# Substitutions in a nanobody designed against a DUF4258 protein

The starting design was a 123-residue nanobody (VHH) with no reliably predicted position on its target, a DUF4258 domain-containing protein from Eubacteriales. All structures and outcomes described here came from computation, not from laboratory measurement.

Target sequence: MNELTLEQIISLATNTANIVMSAHANKQCLKREINAEDILETLLKGSIIEQYPTDFPFPSCLMLGFTSKHKPMHVCCAIGDNKLWIITAYYPTEEKWESDYKTRKAVKNNDLFIL

Starting binder sequence: EVQLLESGGGEVQPGGSLRLSCAASGFTFSSYYMSWYRQAPGKQREWVSIILTDGTTRYAESVKGRFTISRDNAKNTLYLQMSSLRAEDTAVYYCARLGTERRGNQIIFFQYWGQGTLVTVKP

Predicted complex (target, then binder):
């Protein structure tokens, strides 16, 4: 199975030499003023809310964590080549997510009401 | 200056107990995740346990039920209580502070390591 487990993520994240932040993820996190410790907190305390087992080049997942200020954070990460790759991170909003921050909201336009 | 100094290692018989300490200085101890690692002769360094700032703990499967990680934020000290020690627990034990650092426009994840304390479980 190409699904990720919390045990795999935690095992890799506890040795920070295994964590790789791509230039794109790094640039986005700086632009979004992401506190880098929030990423580590989410990797170590968070839960997996979505799996992307067919992602290329490595399977990935979306994690949800709550920072020390009880602020929700999403981290998308992948496991490959014995590394934990940080693809992106952001602070989700209720614009796109239900109040649990793990259930995607339906699209808020007329097409969805027709459905 | 971040400093981590382990102590409490020594020789012990199988089934015995030891308590390791790690004295921390140069940073706000209560704000960081702290962990223990170990390195047996001829082997790679392996993770043993971590304690988060809210007291959440995690353990490697090989030590669950035998080792207990704890911290005393007032004393800036991390502990590892080891019990039911086995020969395979023989290693140099390292205290580590997990964190992140900004180097220019790059965020990196890294650990500050202590110098280690030797635990020998004699057959």
């Amino acid at each position: 199975m190409n699904e990720l487990t919390l045990e795999q993520i935690i095992s890799l994240a506890t040795n920070t030499a295994n964590i790789v932040m791509s230039a794109h993820a790094n640039k986005q996190c700086l632009k979004r003023e992401i506190n880098a410790e929030d990423i580590l907190e989410t990797l170590l305390k968070g839960s997996i809310i979505e799996q992307y087992p067919t992602d290329f080049p490595f399977p990935s997942c979306l994690m949800l964590g709550f920072t020390s200020k009880h602020k929700p954070m999403h981290v998308c990460c992948a496991i490959g080549d014995n590394k934990l790759w940080i693809i992106t991170a952001y602070y989700p909003t209720e614009e796109k997510w239900e109040s649990d921050y793990k259930t995607r909201k339906a699209v808020k336009n007329n097409d969805l009401f027709i459905l | 200056e971040v400093q981590l100094l382990e102590s409490g290692g020594g020789e012990v018989q199988p089934g015995g107990s030891l308590r390791l300490s790690c004295a921390a200085s140069g940073f706000t101890f209560s704000s960081y995740y702290m962990s223990w690692y170990r390195q047996a002769p001829g082997k790679q360094r392996e993770w043993v346990s971590i304690i988060l700032t809210d007291g959440t703990t995690r353990y490697a499967e090989s030590v669950k039920g035998r080792f207990t990680i704890s911290r005393d934020n007032a004393k800036n000290t991390l502990y590892l209580q080891m019990s039911s020690l086995r020969a395979e627990d023989t290693a140099v034990y390292y205290c580590a502070r997990l964190g992140t650092e900004r180097r220019g426009n790059q965020i990196i994840f890294f650990q500050y390591w202590g110098q280690g304390t030797l635990v020998t479980v004699k057959p």

Residues are numbered sequentially along each chain, not by an antibody scheme. All substitutions were in the binder, and each variant was built on and compared with the best design so far, called the reference.

## Variant 1

Asp54Gln + Gln106Leu + Ile107Val altered CDR2 and CDR3 residues whose contacts, like all those of the starting design, were unknown. The binder bearing them was predicted to stick to the target less well than the reference. It had no dependable pose either, so the loss could not be traced to a contact.

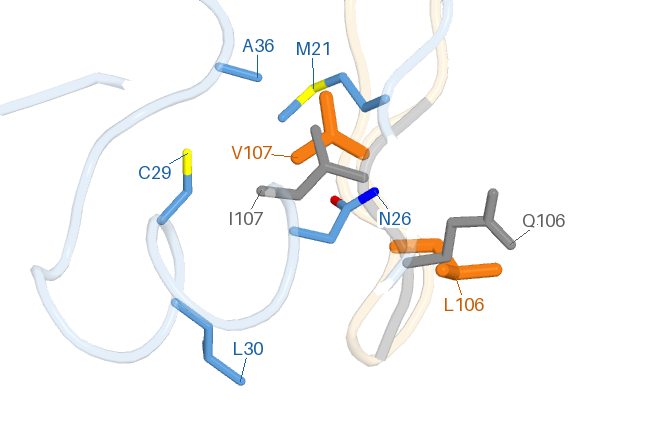
Ile107Val and Gln106Leu, with old side chains in gray, new ones in orange, and target Met21, Asn26, Cys29, Leu30 and Ala36 in blue. The close-ups each come from a single predicted structure, whose polar contacts are dashed; the discussion ignores those that don't recur across predictions.

## Variant 2

Gln106Ile + Ile108Leu made one CDR3 residue hydrophobic and shifted the branch point of another. Judged against the reference, the variant's modelled hold on the target was looser. The added hydrophobicity brought no defined interface.

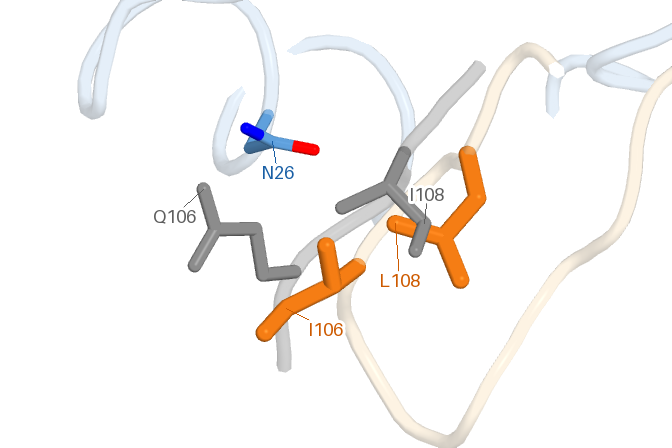
Gln106Ile and Ile108Leu, shown with target Asn26.

## Variant 3

Arg102Pro + Asn105Thr + Ile108Leu removed a positive charge from CDR3 and reshaped two more of its side chains. All told, the variant was predicted to bind more weakly than the reference. Proline may have restricted the loop unfavorably, but no reliable pose was available to check this.

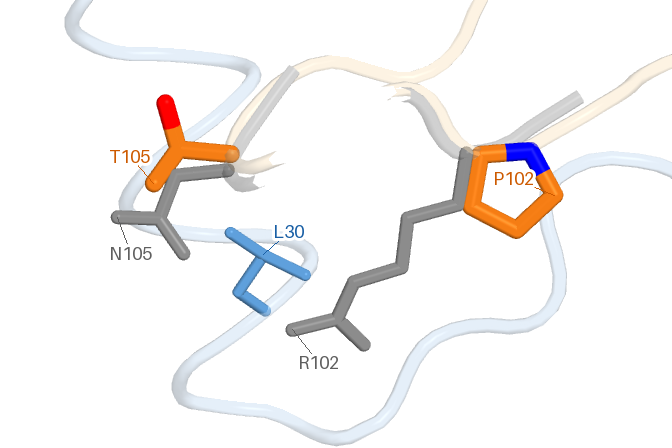
Asn105Thr and Arg102Pro, shown with target Leu30.

## Variant 4

Leu52Glu + Asn105His replaced a hydrophobic CDR2 residue with an acid and put an imidazole ring in CDR3. The computed affinity trailed that of the reference. Placement remained uncertain, leaving the cause open.

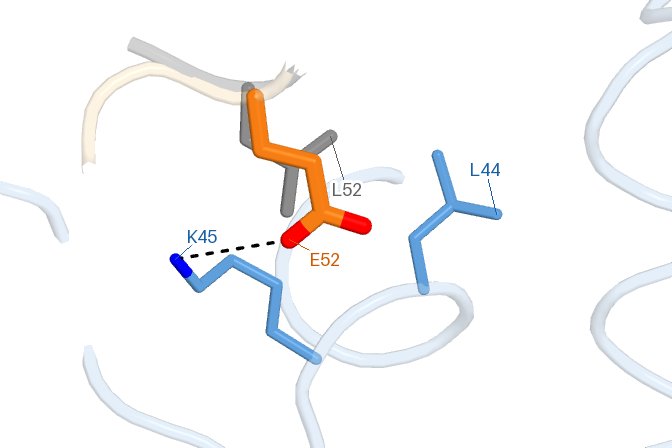
Leu52Glu, shown with target Leu44 and Lys45.

## Variant 5

Leu52Val + Phe109Tyr shortened a CDR2 side chain and added a hydroxyl to a CDR3 ring. This binder was expected to adhere less well than the reference. It found no settled position, and neither substitution could be singled out.

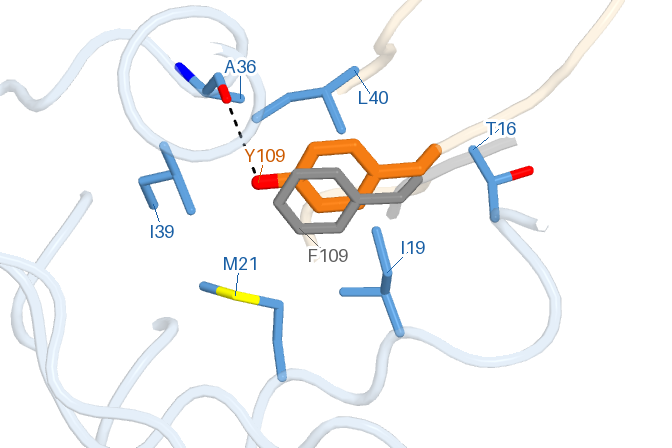
Phe109Tyr, shown with target Thr16, Ile19, Met21, Ala36, Ile39 and Leu40.

## Variant 6

Ile50Leu + Thr100Lys combined an isomeric exchange in CDR2 with a long, positively charged side chain in CDR3. Relative to the reference, the predicted hold was looser. There were no trustworthy contacts to explain why.

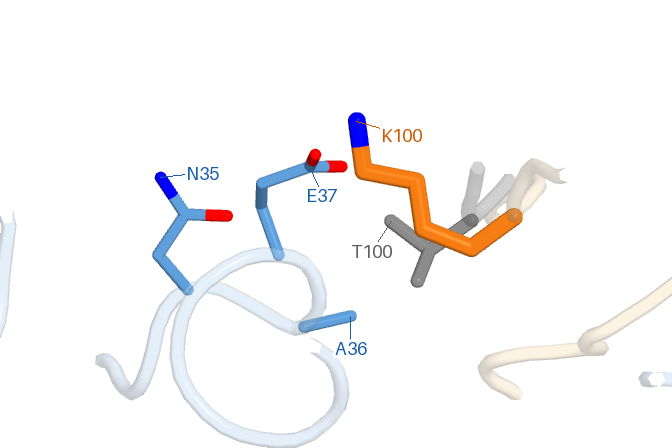
Thr100Lys, shown with target Asn35, Ala36 and Glu37.

## Variant 7

Asp54Trp + Leu98Val exchanged a CDR2 acid for a bulky aromatic residue and trimmed the base of CDR3. Overall, modelled binding was weaker than that of the reference. The binder's orientation again went unresolved, as did the reason.

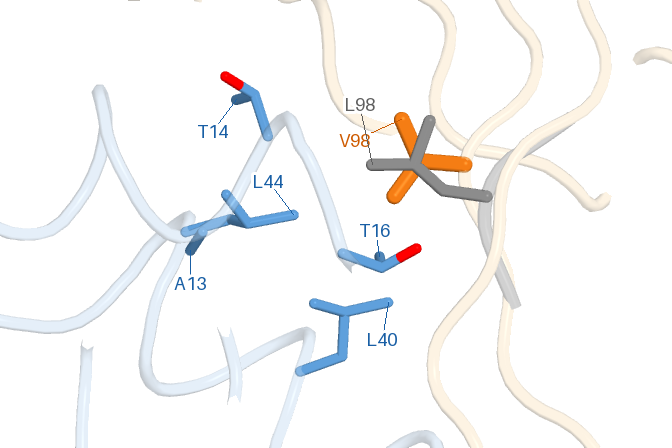
Leu98Val, shown with target Ala13, Thr14, Thr16, Leu40 and Leu44.

## Variant 8

Leu98Ala + Arg103Phe + Gln106Pro introduced a small residue, an aromatic ring and a backbone constraint into CDR3. The predicted affinity fell below that of the reference. Without a credible pose, their separate effects could not be judged.

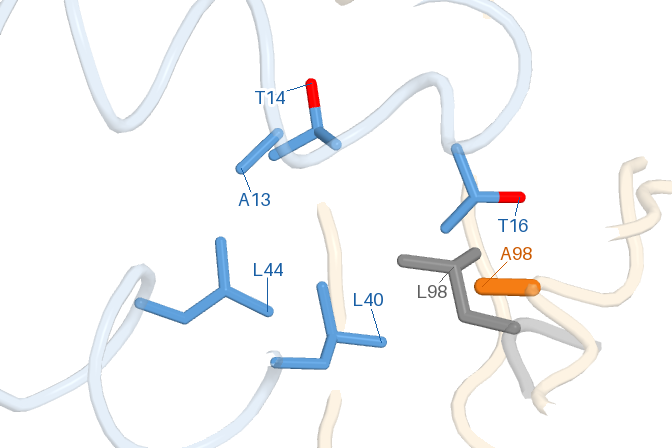
Leu98Ala, shown with target Ala13, Thr14, Thr16, Leu40 and Leu44.

## Variant 9

Ile50Leu + Ile107Ser repeated an earlier CDR2 exchange and made a hydrophobic CDR3 residue small and polar. The resulting binder was computed to stick less well than the reference, still the starting design. Losing nonpolar surface may have mattered, although no contacts could be assigned.

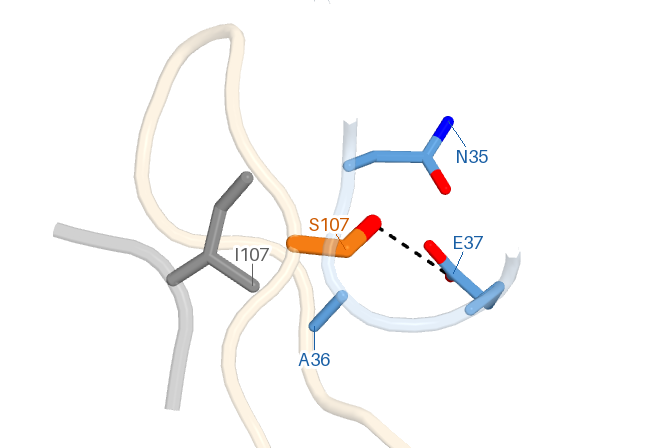
Ile107Ser, with the old binder laid onto the new pose, shown with target Asn35, Ala36 and Glu37.

## Variant 10

Asn105Thr + Phe110Tyr placed hydroxyl-bearing side chains at two CDR3 positions with no known contacts. Judged against the reference, the variant's predicted hold was firmer, and both substitutions were carried forward.

A defined pose now emerged. Binder Thr105 rested against target Leu30, and the backbone of binder Tyr110 hydrogen-bonded to target Thr16. Threonine's methyl group plausibly suited the leucine, but Asn105Thr had also been part of the unsuccessful variant 3, and a backbone bond does not require tyrosine. Neither substitution could be credited alone.

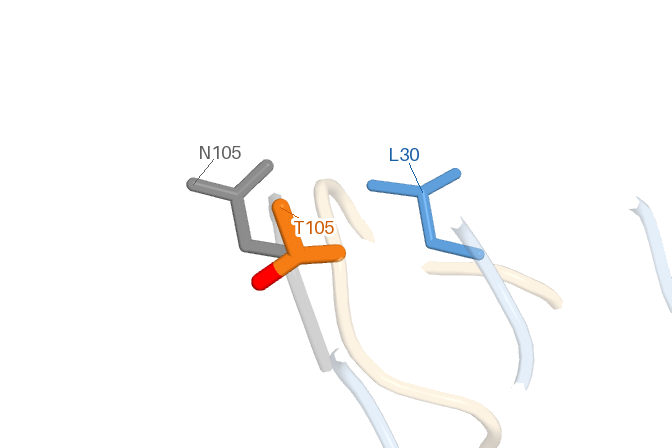
Asn105Thr, shown with target Leu30.

## Variant 11

Arg102Leu + Phe109Leu + Tyr110His changed three CDR3 residues. Arg102 had lain against target Leu30 and hydrogen-bonded to the backbone of target Ile34. Phe109 had nestled among target Thr16, Ile19, Met21, Ile39 and Leu40, and its backbone, like that of Tyr110, had bonded to target Thr16.

All told, the variant was predicted to bind far more weakly than the reference. The defined pose disappeared. Leucine may have underfilled the hydrophobic patch occupied by the phenyl ring, though the other substitutions could also have contributed.

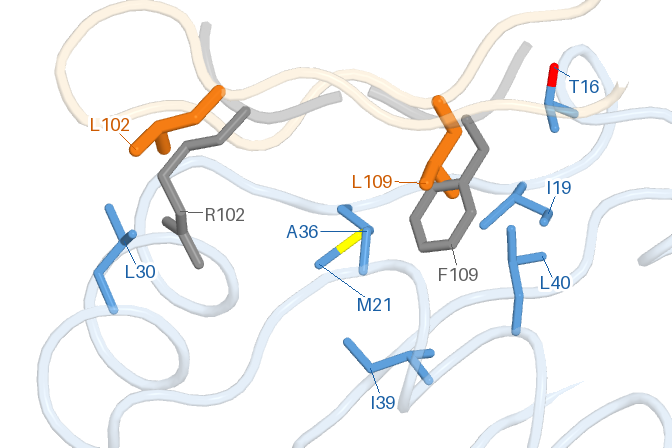
Phe109Leu and Arg102Leu, shown with target residues including Ile19, Met21, Leu30, Ile39 and Leu40.

## Variant 12

Tyr33Phe + Leu52Ile + Thr100Ile involved all three CDRs. Tyr33 had contacted target Leu40, Glu41 and Leu44; Leu52 had met target Leu44 and Lys45; and Thr100 had sat against target Ala36, Glu37 and Leu40.

The computed affinity trailed that of the reference by a wide margin, and the binder could no longer be placed reliably. Removing two hydroxyls beside the target's glutamates may have been costly, as may the altered branching at binder position 52.

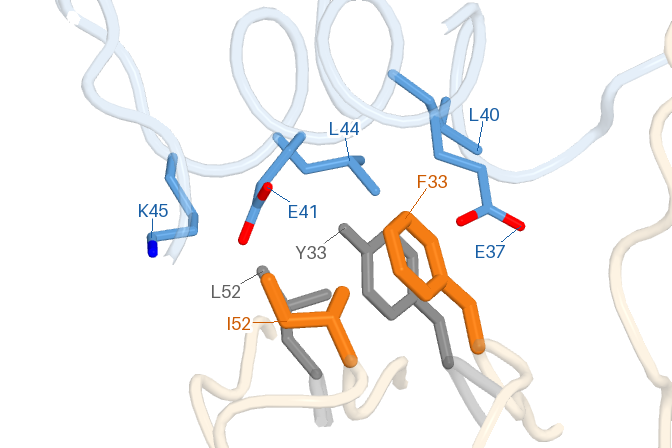
Tyr33Phe and Leu52Ile, shown with target Glu37, Leu40, Glu41, Leu44 and Lys45.

## Variant 13

Tyr33Lys + Thr105Phe replaced the CDR1 ring lying on target Leu40, Glu41 and Leu44 and the CDR3 threonine touching target Leu30. The binder bearing them was predicted to stick better than the reference, and it became the new reference.

Lys33 kept the tyrosine's packing partners and added salt bridges to target Glu37 and Glu41. Phe105 stayed on target Leu30, and the backbone of binder Thr100 gained a hydrogen bond to target Glu37. Charge pairing with this acidic helix was a likely contributor, although its effect was not isolated.

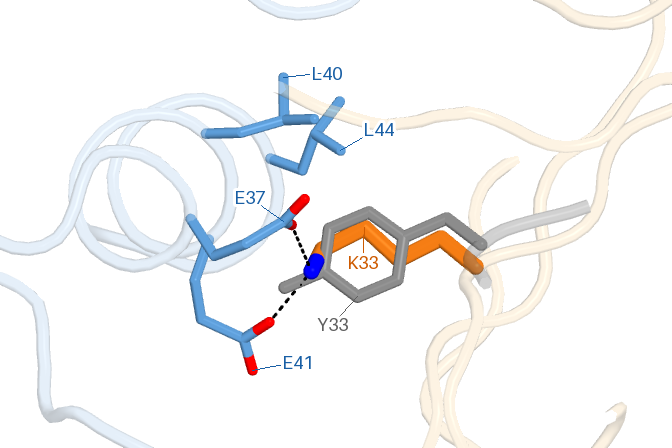
Tyr33Lys, shown with target Glu37, Leu40, Glu41 and Leu44.

## Variant 14

Arg102Asn + Gly104Ala + Phe105Thr remodelled the middle of CDR3. In the reference, Arg102 only grazed target Cys29, Leu30 and Ile34, Gly104 had no consistent partner, and Phe105 lay on target Leu30. Against that reference, the modelled hold was firmer, and all three substitutions were kept.

Asn102 hydrogen-bonded to the target backbone at Ile34 and Ala36. Ala104 brushed target Leu30, and the restored Thr105 lightly met target Asn26 and Leu30. Binder Ile107 gained packing against target Leu30, while binder Thr100 traded its own backbone bond to target Glu37 for a bond to that residue's backbone. The short amide may have seated the loop better than the flexible arginine had.

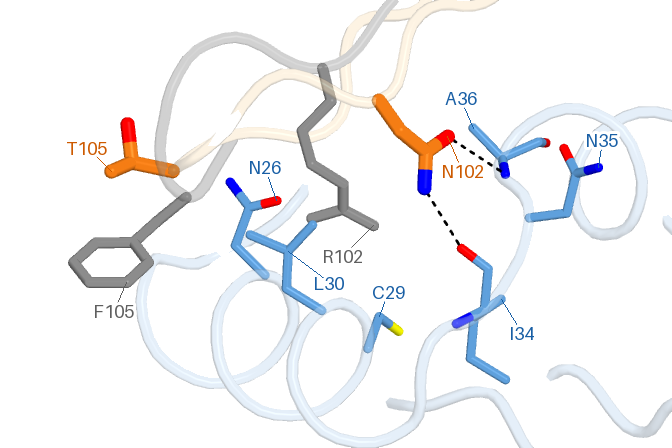
Arg102Asn and Phe105Thr, shown with target Asn26, Cys29, Leu30, Ile34, Asn35 and Ala36.

## Variant 15

Arg58Trp + Ala104Phe introduced two large aromatic residues. Arg58, in CDR2, had leaned on target Ile10 and hydrogen-bonded to the backbone of target Leu44, whereas Ala104 had only skimmed target Leu30.

Taken together, the substitutions made predicted binding far weaker than that of the reference. No dependable pose remained. Tryptophan may have been unable to reproduce arginine's bond to the target backbone, or either ring may have crowded the interface.

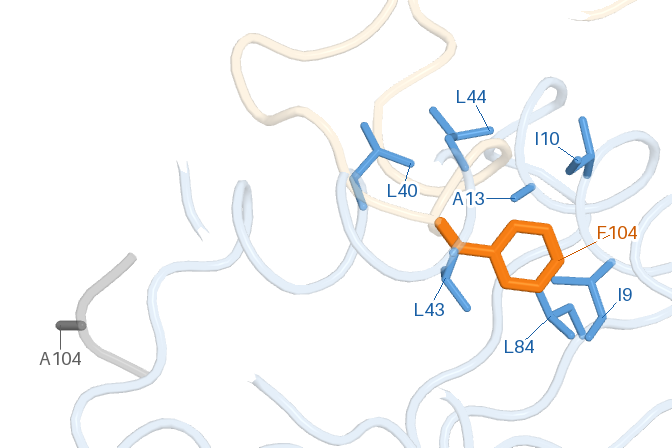
Ala104Phe, with the variant laid onto the earlier design's pose, shown with target residues including Ile10, Ala13, Leu40 and Leu44.

## Variant 16

Glu101Met + Asn102Met replaced an acid with no lasting target contact and the amide bonded to the backbone of target Ile34 and Ala36. The expected affinity fell short of that of the reference.

Met101 likewise found no steady partner, and Met102 lay against target Leu30 without the former hydrogen bonds. Binder Ile107 lost its contact with target Leu30, although the backbone of binder Thr100 regained its bond to target Glu37. Nonpolar packing at position 102 probably did not compensate for the lost polar anchoring.

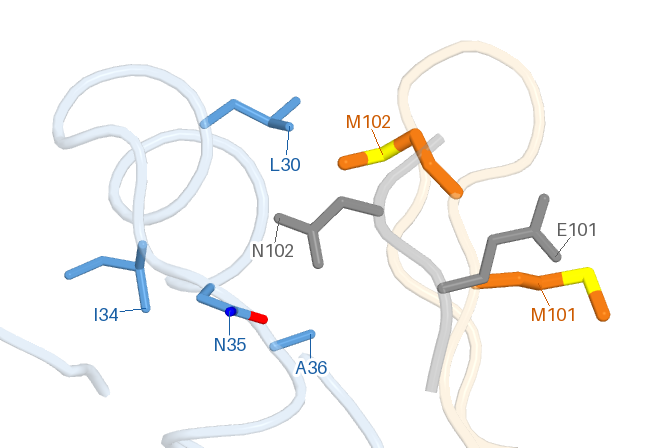
Asn102Met and Glu101Met, shown with target Leu30, Ile34, Asn35 and Ala36.

## Variant 17

Lys33Tyr + Leu98Ala + Thr100Tyr restored the original CDR1 residue and redistributed bulk in CDR3. Lys33 had formed salt bridges with target Glu37 and Glu41, and Leu98 had touched target Thr14. Thr100 had contacted target Ala36, Glu37 and Leu40, hydrogen-bonding to the glutamate. This binder was predicted to stick better than the reference, and its substitutions were retained.

Tyr33 covered target Leu40 and Leu44 and hydrogen-bonded to target Glu41. Ala98 just reached target Thr16 and Leu40, and Tyr100 kept the threonine's packing partners without its hydrogen bonds. The backbone of binder Gly99 gained a bond to target Thr16. Binder Asn102 gained packing against target Asn35 and a bond to target Glu37, but lost its bond to target Ile34. Binder Trp47 lost contact with target Ile10, and binder Glu61 no longer lay near the like-charged target Glu7.

A smaller residue at position 98 and a larger one at 100 may have let the binder settle more favorably, outweighing the lost salt bridges. No substitution was isolated, however, and Leu98Ala had also appeared in the unsuccessful variant 8.

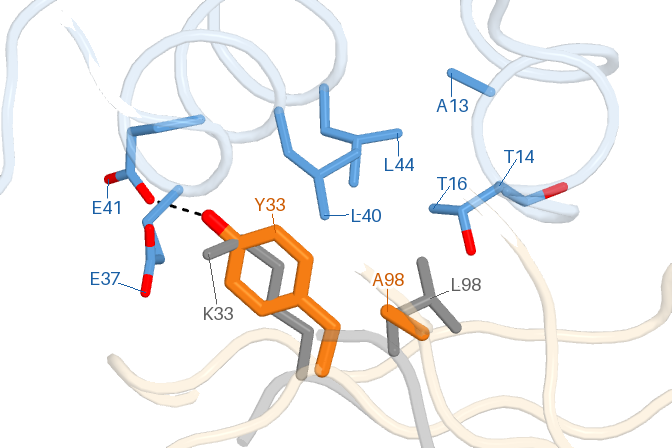
Lys33Tyr and Leu98Ala, shown with target residues including Thr14, Thr16, Glu37, Leu40, Glu41 and Leu44.

## The final design and what the target favored

Variant 17 was the best design overall, with a confidently modelled interface and far better predicted binding than the starting design. Its net substitutions were Leu98Ala + Thr100Tyr + Arg102Asn + Gly104Ala + Asn105Thr + Phe110Tyr.

Final binder sequence: EVQLLESGGGEVQPGGSLRLSCAASGFTFSSYYMSWYRQAPGKQREWVSIILTDGTTRYAESVKGRFTISRDNAKNTLYLQMSSLRAEDTAVYYCARAGYENRATQIIFYQYWGQGTLVTVKP

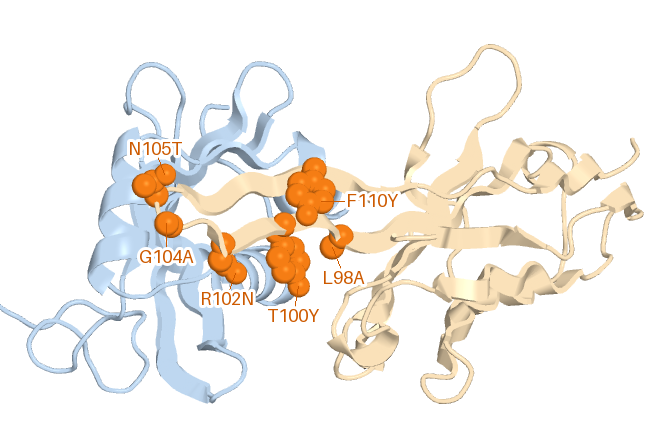
The whole final complex, with the target in pale blue, the binder in pale orange and side chains that differ from the start as orange spheres.

The predictions favored hydrophobic CDR3 contacts bordered by hydrogen bonds. Aromatic binder Phe109 covered target Ile19, Met21, Ala36 and Ile39, while aliphatic binder Ile107 met target Met21, Cys29, Asn35 and Ala36. The target stretch from Thr14 to Thr16 was held by hydrogen bonds from binder Gln111, framework Tyr37 and the backbones of Gly99 and Tyr110, with packing from binder Trp47 and Ile50.

Along the target helix from Ala36 to Lys45, the predictions favored side chains combining packing with polarity: tyrosine or lysine at binder position 33, tyrosine or threonine at 100, and asparagine at 102. The best combination paired both tyrosines with a small alanine at 98. At the helix end, binder Arg58 bonded to the backbone of target Leu44, while binder Leu52 and Asp54 met target Lys45 through packing and a salt bridge, respectively.

The predictions disfavored variants that shrank binder Phe109, made position 102 nonpolar, removed the polar groups at 33 and 100, or put large rings at 58 and 104. Because every variant combined substitutions, these preferences remained inferences from combinations.